The target is a four-helix bundle protein from a Myxococcales bacterium: MSLRIQTTALEVISLLRPLMPRLRRFDSSLANQIARSASSVALNIGEGEHSSGGTRRQRYLSAAGSANETCSALKVALAWGYLQRQDCEVLFQRLDHILAVLWKLTRTA

The starting design is an 80-residue minibinder: DDDDDDDDDEDYDNYEDDDLAFLLKFLAKMLYKRYKKKAKNGGDVSKMRSMFRAFLDDVKDKDLYYALRFFFFKLLKKNK

The predicted pose of the binder on its target:
């Protein structure tokens, strides 16, 4: 019974896969950053789901940071013209959803 | 006996310029490193496999599933 955001995080990875050839051709450093941050979202959400208490919260906060980083890197890709708006539209929607849910899951403080 | 047919091992190195393998390599490597750290006792293989399987349960994309499984277990085999 995984949360919808874990499925959403894996959808982000699936959506990024076909963009990676173009990103790597234009800017391999930015492509590496996106690959790392998007992977970290999925990894941290998965770990949070198998954790509890403060450890779970820390994993979810890390996932949120990585999701923000992924959004920022995608915006940089758009600004440089490596990607078009339509390439990122669903990606941003999925990342925003992840962030909204993670905010709710971590707001106990 | 398909040790030489652990196909992606050699092609993996020769496929450093393969952008799709690159992304999956990143994810598998991150999972490996994180689970080894969480397993504590020098990377308890059984515990690492359990954590990885739990991650795979959420993977619906079949190509992603098999590629992650291949790369993660290859890392597990090489480093353990």
């Amino acid at each position: 019974m995984s949360l919808r955001i874990q499925t959403t995080a894996l959808e982000v990875i699936s959506l990024l896969r076909p963009l990676m050839p173009r990103l790597r051709r234009f800017d391999s450093s930015l492509a590496n950053q996106i690959a790392r941050s998007a992977s970290s979202v999925a990894l941290n959400i998965g770990e949070g789901e198998h954790s509890s208490g403060g450890t779970r919260r820390q994993r979810y906060l890390s996932a949120a940071g990585s999701a923000n980083e992924t959004c920022s890197a995608l915006k940089v890709a758009l600004a440089w013209g490596y990607l078009q708006r339509q390439d990122c539209e669903v990606l941003f929607q999925r990342l925003d959803h992840i962030l909204a849910v993670l905010w709710k899951l971590t707001r106990t403080a | 006996d398909d040790d030489d047919d652990d196909d992606d091992d050699e092609d993996y190195d020769n496929y450093e310029d393969d952008d799709l393998a690159f992304l999956l390599k990143f994810l598998a490597k991150m999972l490996y490193k994180r689970y080894k750290k969480k397993a504590k006792n020098g990377g308890d293989v059984s515990k690492m496999r359990s954590m990885f399987r739990a991650f795979l349960d959420d993977v619906k994309d079949k190509d992603l599933y098999y590629a992650l499984r291949f790369f993660f277990f290859k890392l597990l085999k090489k480093n353990k």

The site is a helical face of the target. Its nonpolar residues include L10, I13, L16, M20, A35, A42 and L43, with charged R17, R24, R36 and E47 around them. The binder lays its first helix across this face, while its second helix, the following loop and the start of its third helix meet the target around Q6 to R17.

All structures and effects of sequence changes here are computed, not measured. Each variant is made from the best design so far, called the baseline, and compared with it. Edits always refer to binder residues.

Does L23N improve recognition of the target? No, predicted recognition worsens sharply. Binder L23, in the first helix, nestles among target L16, R17, M20 and A35. With asparagine there, the binder can no longer be placed with confidence. A polar amide probably cannot replace leucine in this largely greasy patch.

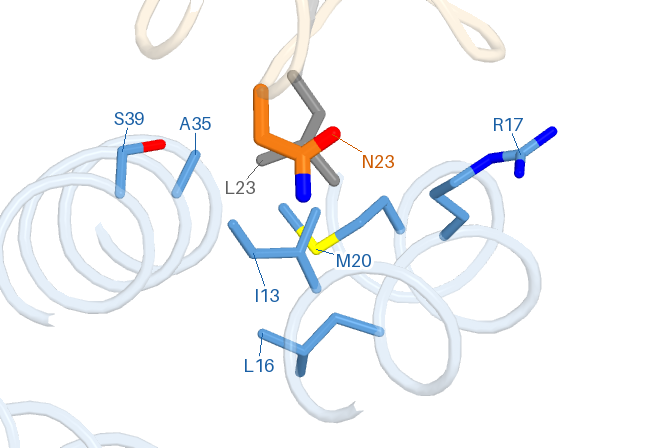
L23N is shown with target I13, L16, R17, M20, A35 and S39, with the old side chain in gray, the new one in orange and target residues in blue. These views use one predicted model apiece and draw its polar contacts as dashes; the text follows the consensus of the predictions, so the two can differ.

Does D58S favour or disfavour binding? It disfavours predicted binding. In the second helix, serine keeps the aspartate's contact with target Q6 and adds T7. Farther off, binder M51 gains target G46, E47 and H50, but binder L23 leaves target L16 and binder D61 loses its hydrogen bond to target S14. The cost may come from this wider shift.

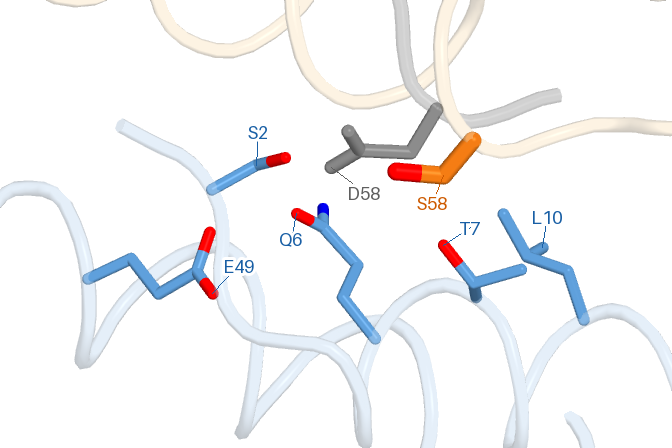
D58S is shown with target S2, Q6, T7, L10 and E49.

Does D17Y+A54L compromise binding relative to the baseline? Yes, severely, according to the prediction. Binder D17, in a loop, only grazes target R24, and binder A54, in the second helix, only brushes target H50. With both enlarged, no reliable binding position emerges. Such light contacts do not explain the loss, and neither edit can be singled out.

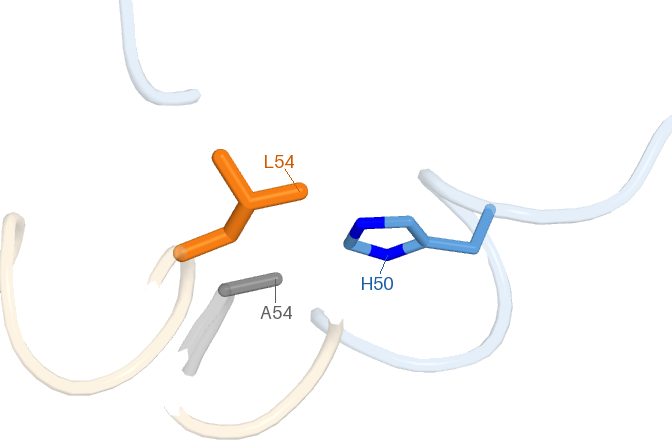
A54L is shown with target H50.

Put plainly, does L20E help or harm binding? It helps, in the prediction. Leucine at this first-helix position rests against target R17, whereas the glutamate variant makes a hydrogen bond to R17 involving the backbone. An acidic residue plausibly suits the neighbourhood of an arginine better than a hydrocarbon does. L20E joins the baseline.

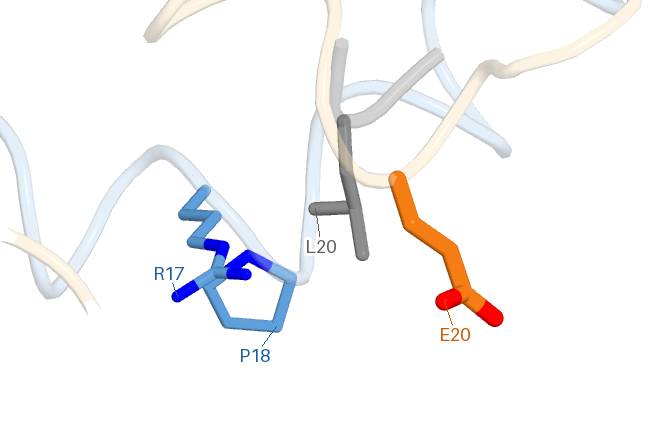
L20E is shown with target R17 and P18.

Does A54R confer better recognition of the target? Yes, predicted recognition improves. Alanine scarcely reaches target H50 from the second helix, but arginine lies against it. The long side chain probably bridges the gap while keeping a tip that is comfortable in water. A54R is carried forward.

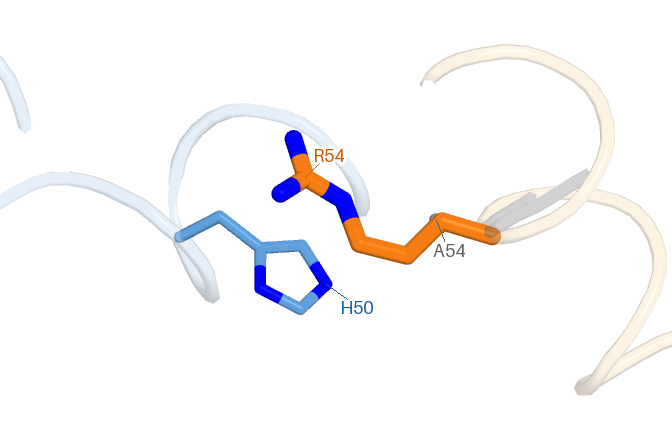
A54R is shown with target H50.

Is L31E favourable or unfavourable for binding? It is predicted to be strongly unfavourable. Binder L31, in the first helix, meets target L43, leucine against leucine. With glutamate, the arrangement of the complex becomes uncertain. The likely reason is the cost of taking a charge out of water and pressing it against a nonpolar partner.

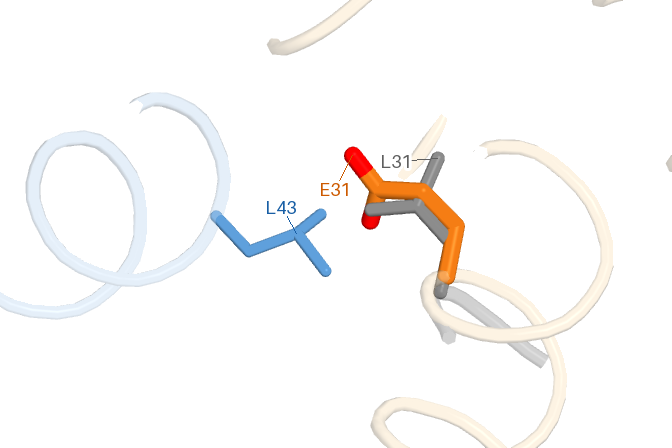
L31E is shown with target L43.

Does D19A+L23F compromise binding? Yes, predicted binding weakens. Alanine at binder position 19, in the first helix, still touches target P21 but gives up the salt bridge to target R24. Phenylalanine at 23 keeps the leucine's partners, target I13, L16, M20 and A35, and adds R17, while neighbouring binder F22 loses target A35. Either the missing bridge or crowding by the ring could be responsible.

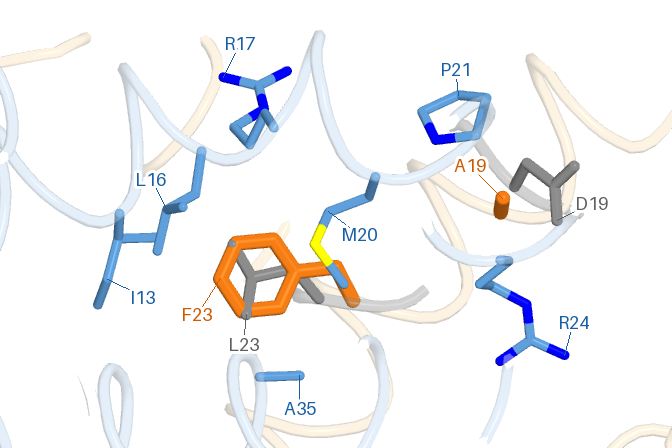
D19A+L23F is shown with target I13, L16, R17, M20, P21, R24 and A35.

Does V45A help or harm the binder? Neither, really: predicted binding is about the same. This second-helix position has no lasting contact with the target as either valine or alanine, which probably explains the indifference. Binder E20 picks up a contact with target R17, without evident benefit. The baseline keeps its valine.

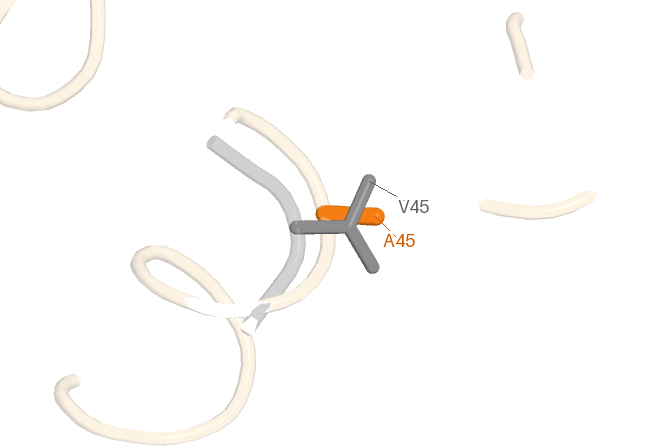
V45A is shown, with no target residue near enough to be drawn.

Is the target recognised better with D61W? No, predicted recognition is far worse. Binder D61 sits in the loop between the second and third helices and hydrogen-bonds to target S14. With tryptophan, the binder finds no dependable placement. The edit removes a compact hydrogen-bond acceptor and brings in a large ring system, and either change could upset this polar contact.

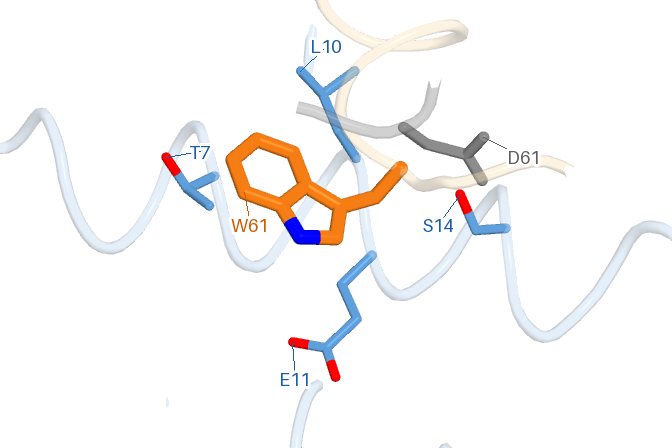
D61W is shown with target T7, L10, E11 and S14.

Does M30E+D63E favour or disfavour binding? The pair disfavours modelled binding. Binder M30, in the first helix, lies along target R36, S39 and S40; glutamate abandons them and just skims target L43. In the third helix, binder position 63 goes from faint contact with target R17 to a salt bridge. Binder L27 also gains target I13, and binder R34 a hydrogen bond to target N44. These gains may be outweighed by the loss of methionine's fit, though the two edits are not separated here.

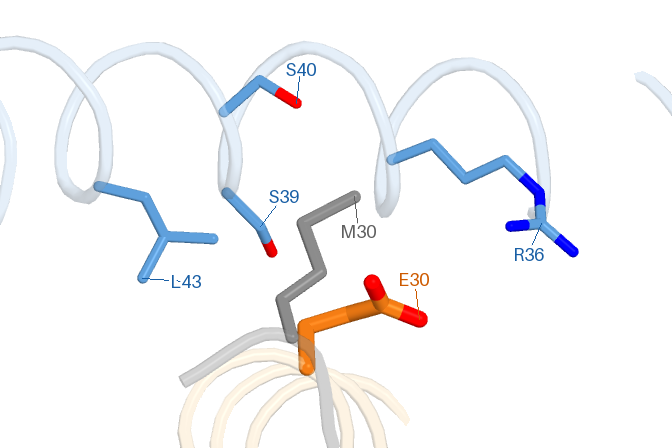
M30E is shown with target R36, S39, S40 and L43.

Does D19W set binding back from the baseline? Yes, the predicted setback is large. Binder D19 touches target P21 and forms a salt bridge with target R24. Tryptophan lies against both but cannot pair charges. Since contact is kept, the size of the loss is hard to explain; a bulky, nonpolar ring may suit this charged edge poorly.

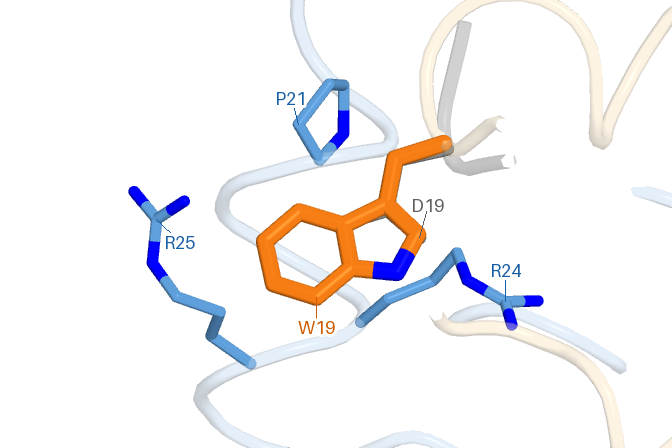
D19W is shown with target P21, R24 and R25.

In plain terms, does D19N help or harm? It does neither in the prediction. Asparagine keeps target P21 and lies against target R24, making a hydrogen bond in place of the salt bridge. A negative charge therefore seems dispensable here if a similar polar group replaces it, which suggests that tryptophan's trouble goes beyond lost charge. The baseline retains D19.

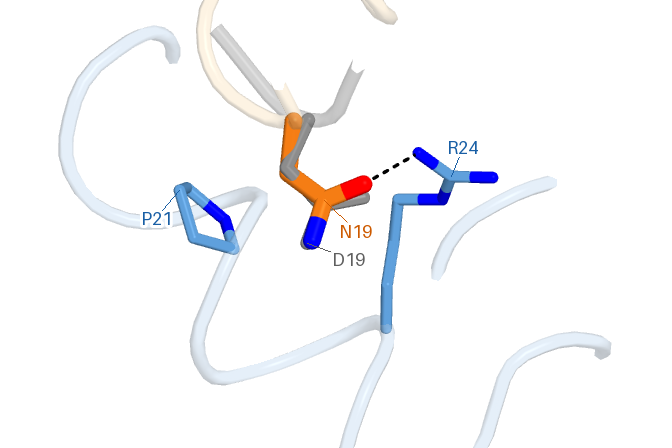
D19N is shown with target P21 and R24.

Does L27D+R34N improve recognition? No, computed recognition falls steeply. Both positions are in the first helix. Binder L27 rests on target S39, while binder R34 runs along target L43 and forms a salt bridge with target E47, despite the like charge of target R59 nearby. The variant cannot be positioned reliably. Burying an aspartate and losing the arginine's reach and charge are both plausible causes.

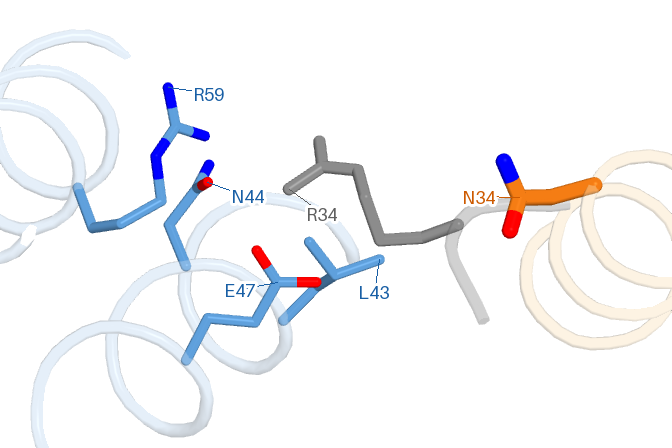
R34N is shown with target L43, N44, E47 and R59, with the variant laid onto the earlier design's pose.

Does F26V work for or against binding? It works in favour of predicted binding. Valine at this first-helix position touches target A35 and R36, just as phenylalanine does, so the contacts alone do not explain the gain. Perhaps the smaller side chain lets the helices settle together more easily. F26V enters the baseline.

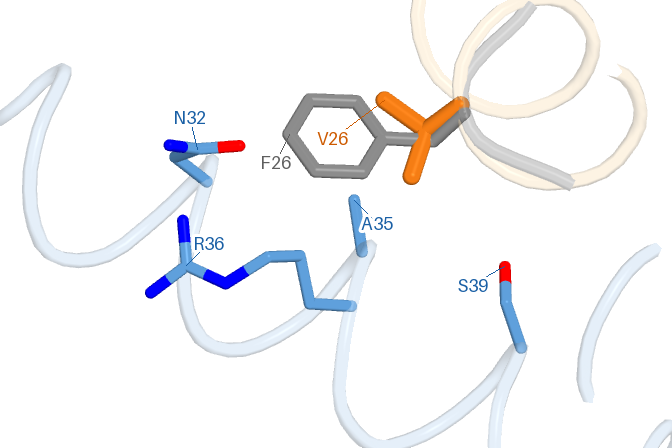
F26V is shown with target N32, A35, R36 and S39.

Does L23Y+V26A compromise binding? Yes, it is expected to bind less well. Tyrosine at binder position 23 keeps target M20 and A35 but turns from I13, L16 and R17 toward R24, A31 and N32, hydrogen-bonding to N32. Alanine at 26 loses steady contact with the target. Binder F22 also loses target M20, N32 and A35, although binder M30 gains target L43 and binder D61 forms a salt bridge with target R17. The new contacts apparently do not repay the disturbed nonpolar centre, but the blame cannot be divided between the edits.

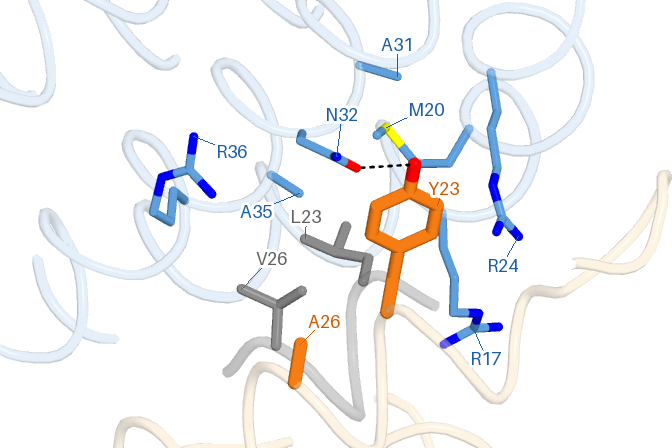
L23Y+V26A is shown with target R17, M20, R24, A31, N32, A35 and R36.

Is D19E+L64V a help or a harm? It is a help to predicted binding. Glutamate at binder position 19 keeps target P21 but does not keep the salt bridge to target R24. In the third helix, valine at 64 touches target S14, where leucine touched I13. These contacts offer no clear reason for the gain, and neither edit earns the credit alone, but the bridge to R24 again looks optional. Both edits are carried forward.

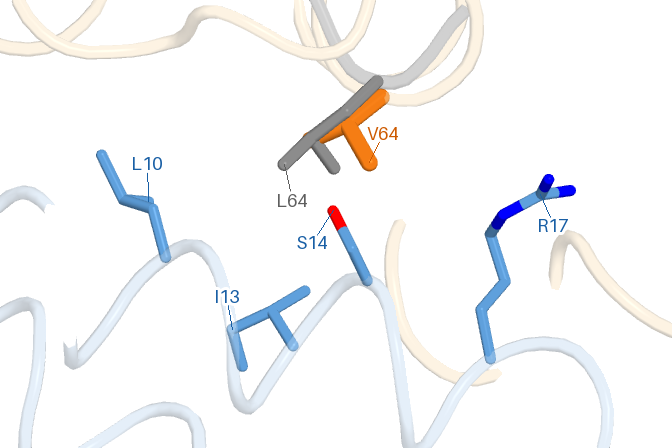
L64V is shown with target L10, I13, S14 and R17.

Does M30E+D58S confer better recognition? No, predicted recognition is much worse. Glutamate at binder position 30 again leaves target S39 and S40 for L43. Serine at 58 keeps target Q6 and removes a negative charge close to target E49, which ought to be harmless. Suspicion falls on M30E, now present in two weaker variants, though this pair alone cannot settle it.

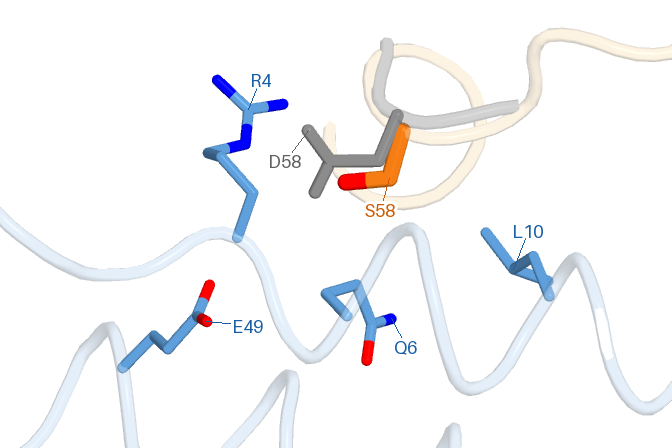
D58S is shown with target R4, Q6, L10 and E49.

Does D58S alone favour or disfavour binding on the present baseline? It does neither, as modelled. Serine still touches target Q6, the like-charge pairing with target E49 is gone, and binder D18 gains a salt bridge to target R17. This points to M30E as the main cause of the preceding loss. It also shows that context matters, since D58S weakened predicted binding in the starting design. The baseline keeps D58.

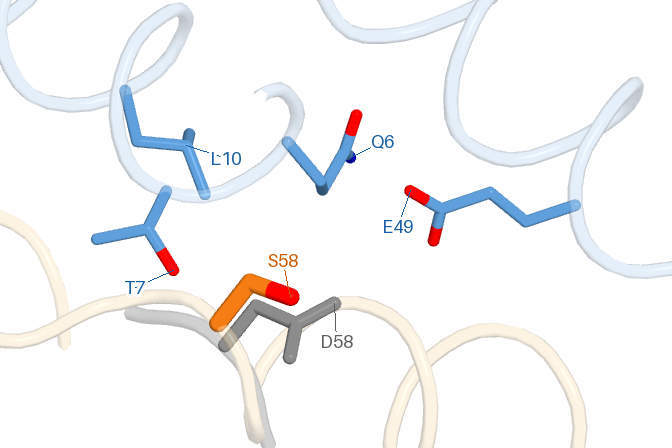
D58S is shown with target Q6, T7, L10 and E49.

Does F22W+D58N compromise binding? No, it roughly matches the baseline in the prediction. Tryptophan at binder position 22, in the first helix, covers the same target residues as phenylalanine: M20, R24, N32 and A35. Asparagine at 58 keeps target Q6, sheds the charge near target E49 and hydrogen-bonds to target S2, while binder V26 loses target R36. Both edits may be tolerated, or their effects may cancel. Neither is kept.

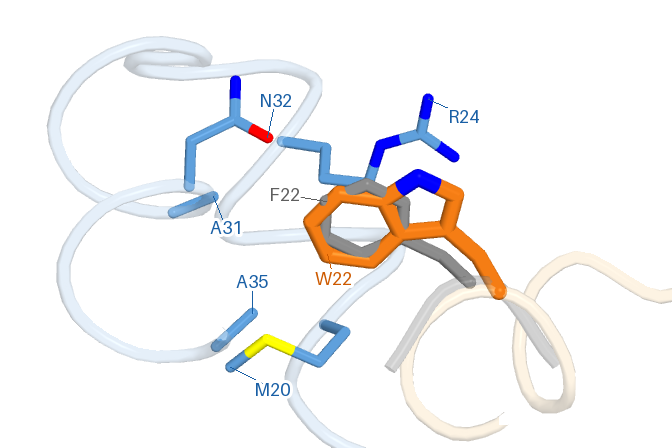
F22W is shown with target M20, R24, A31, N32 and A35.

The best design overall carries D19E+L20E+F26V+A54R+L64V. It has a confidently modelled interface and is predicted to bind far better than the starting design.

Its sequence is: DDDDDDDDDEDYDNYEDDEEAFLLKVLAKMLYKRYKKKAKNGGDVSKMRSMFRRFLDDVKDKDVYYALRFFFFKLLKKNK

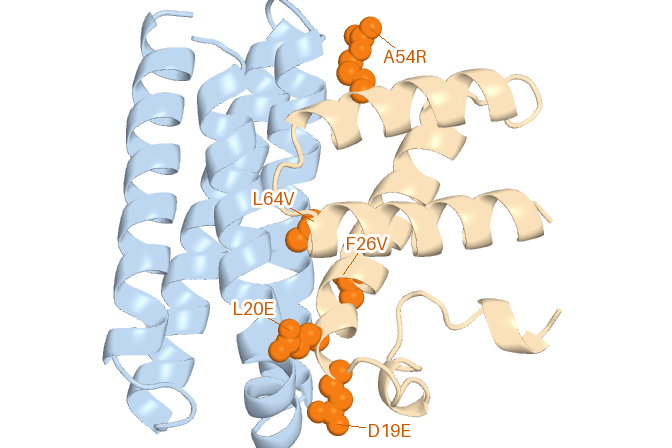
The whole final complex is shown with the target in pale blue, the binder in pale orange and the side chains that differ from the start as orange spheres.

What does this target want from a binder? The predictions favour a nonpolar stripe along the first helix. Binder L23 sits among target I13, L16, M20 and A35, with an aromatic residue beside it at 22 and valine preferred to phenylalanine at 26. Binder L27 and M30 cover target S39 and S40, and binder L31 meets target L43. Binder F55 and V59 add nonpolar cover at target L10, though neither was varied.

Around that stripe, the predictions favour polar partners. In the final model, binder E20 and D63 form salt bridges with target R17, binder R34 and K38 pair with target E47, binder R54 hydrogen-bonds to target H50, and binder D61 to target S14. Of these, glutamate at 20 and arginine at 54 each brought a predicted gain alone. Binder position 19 suits a polar residue and need not bridge to target R24, position 58 accepts serine in the final background, and position 45 makes little difference as valine or alanine.

The predictions disfavour asparagine at binder position 23, glutamate at 31 and very probably at 30, and tryptophan at 19 or 61. Aromatic rings at 23, aspartate at 27 and the loss of R34 also call for caution, though each was tried only alongside another edit.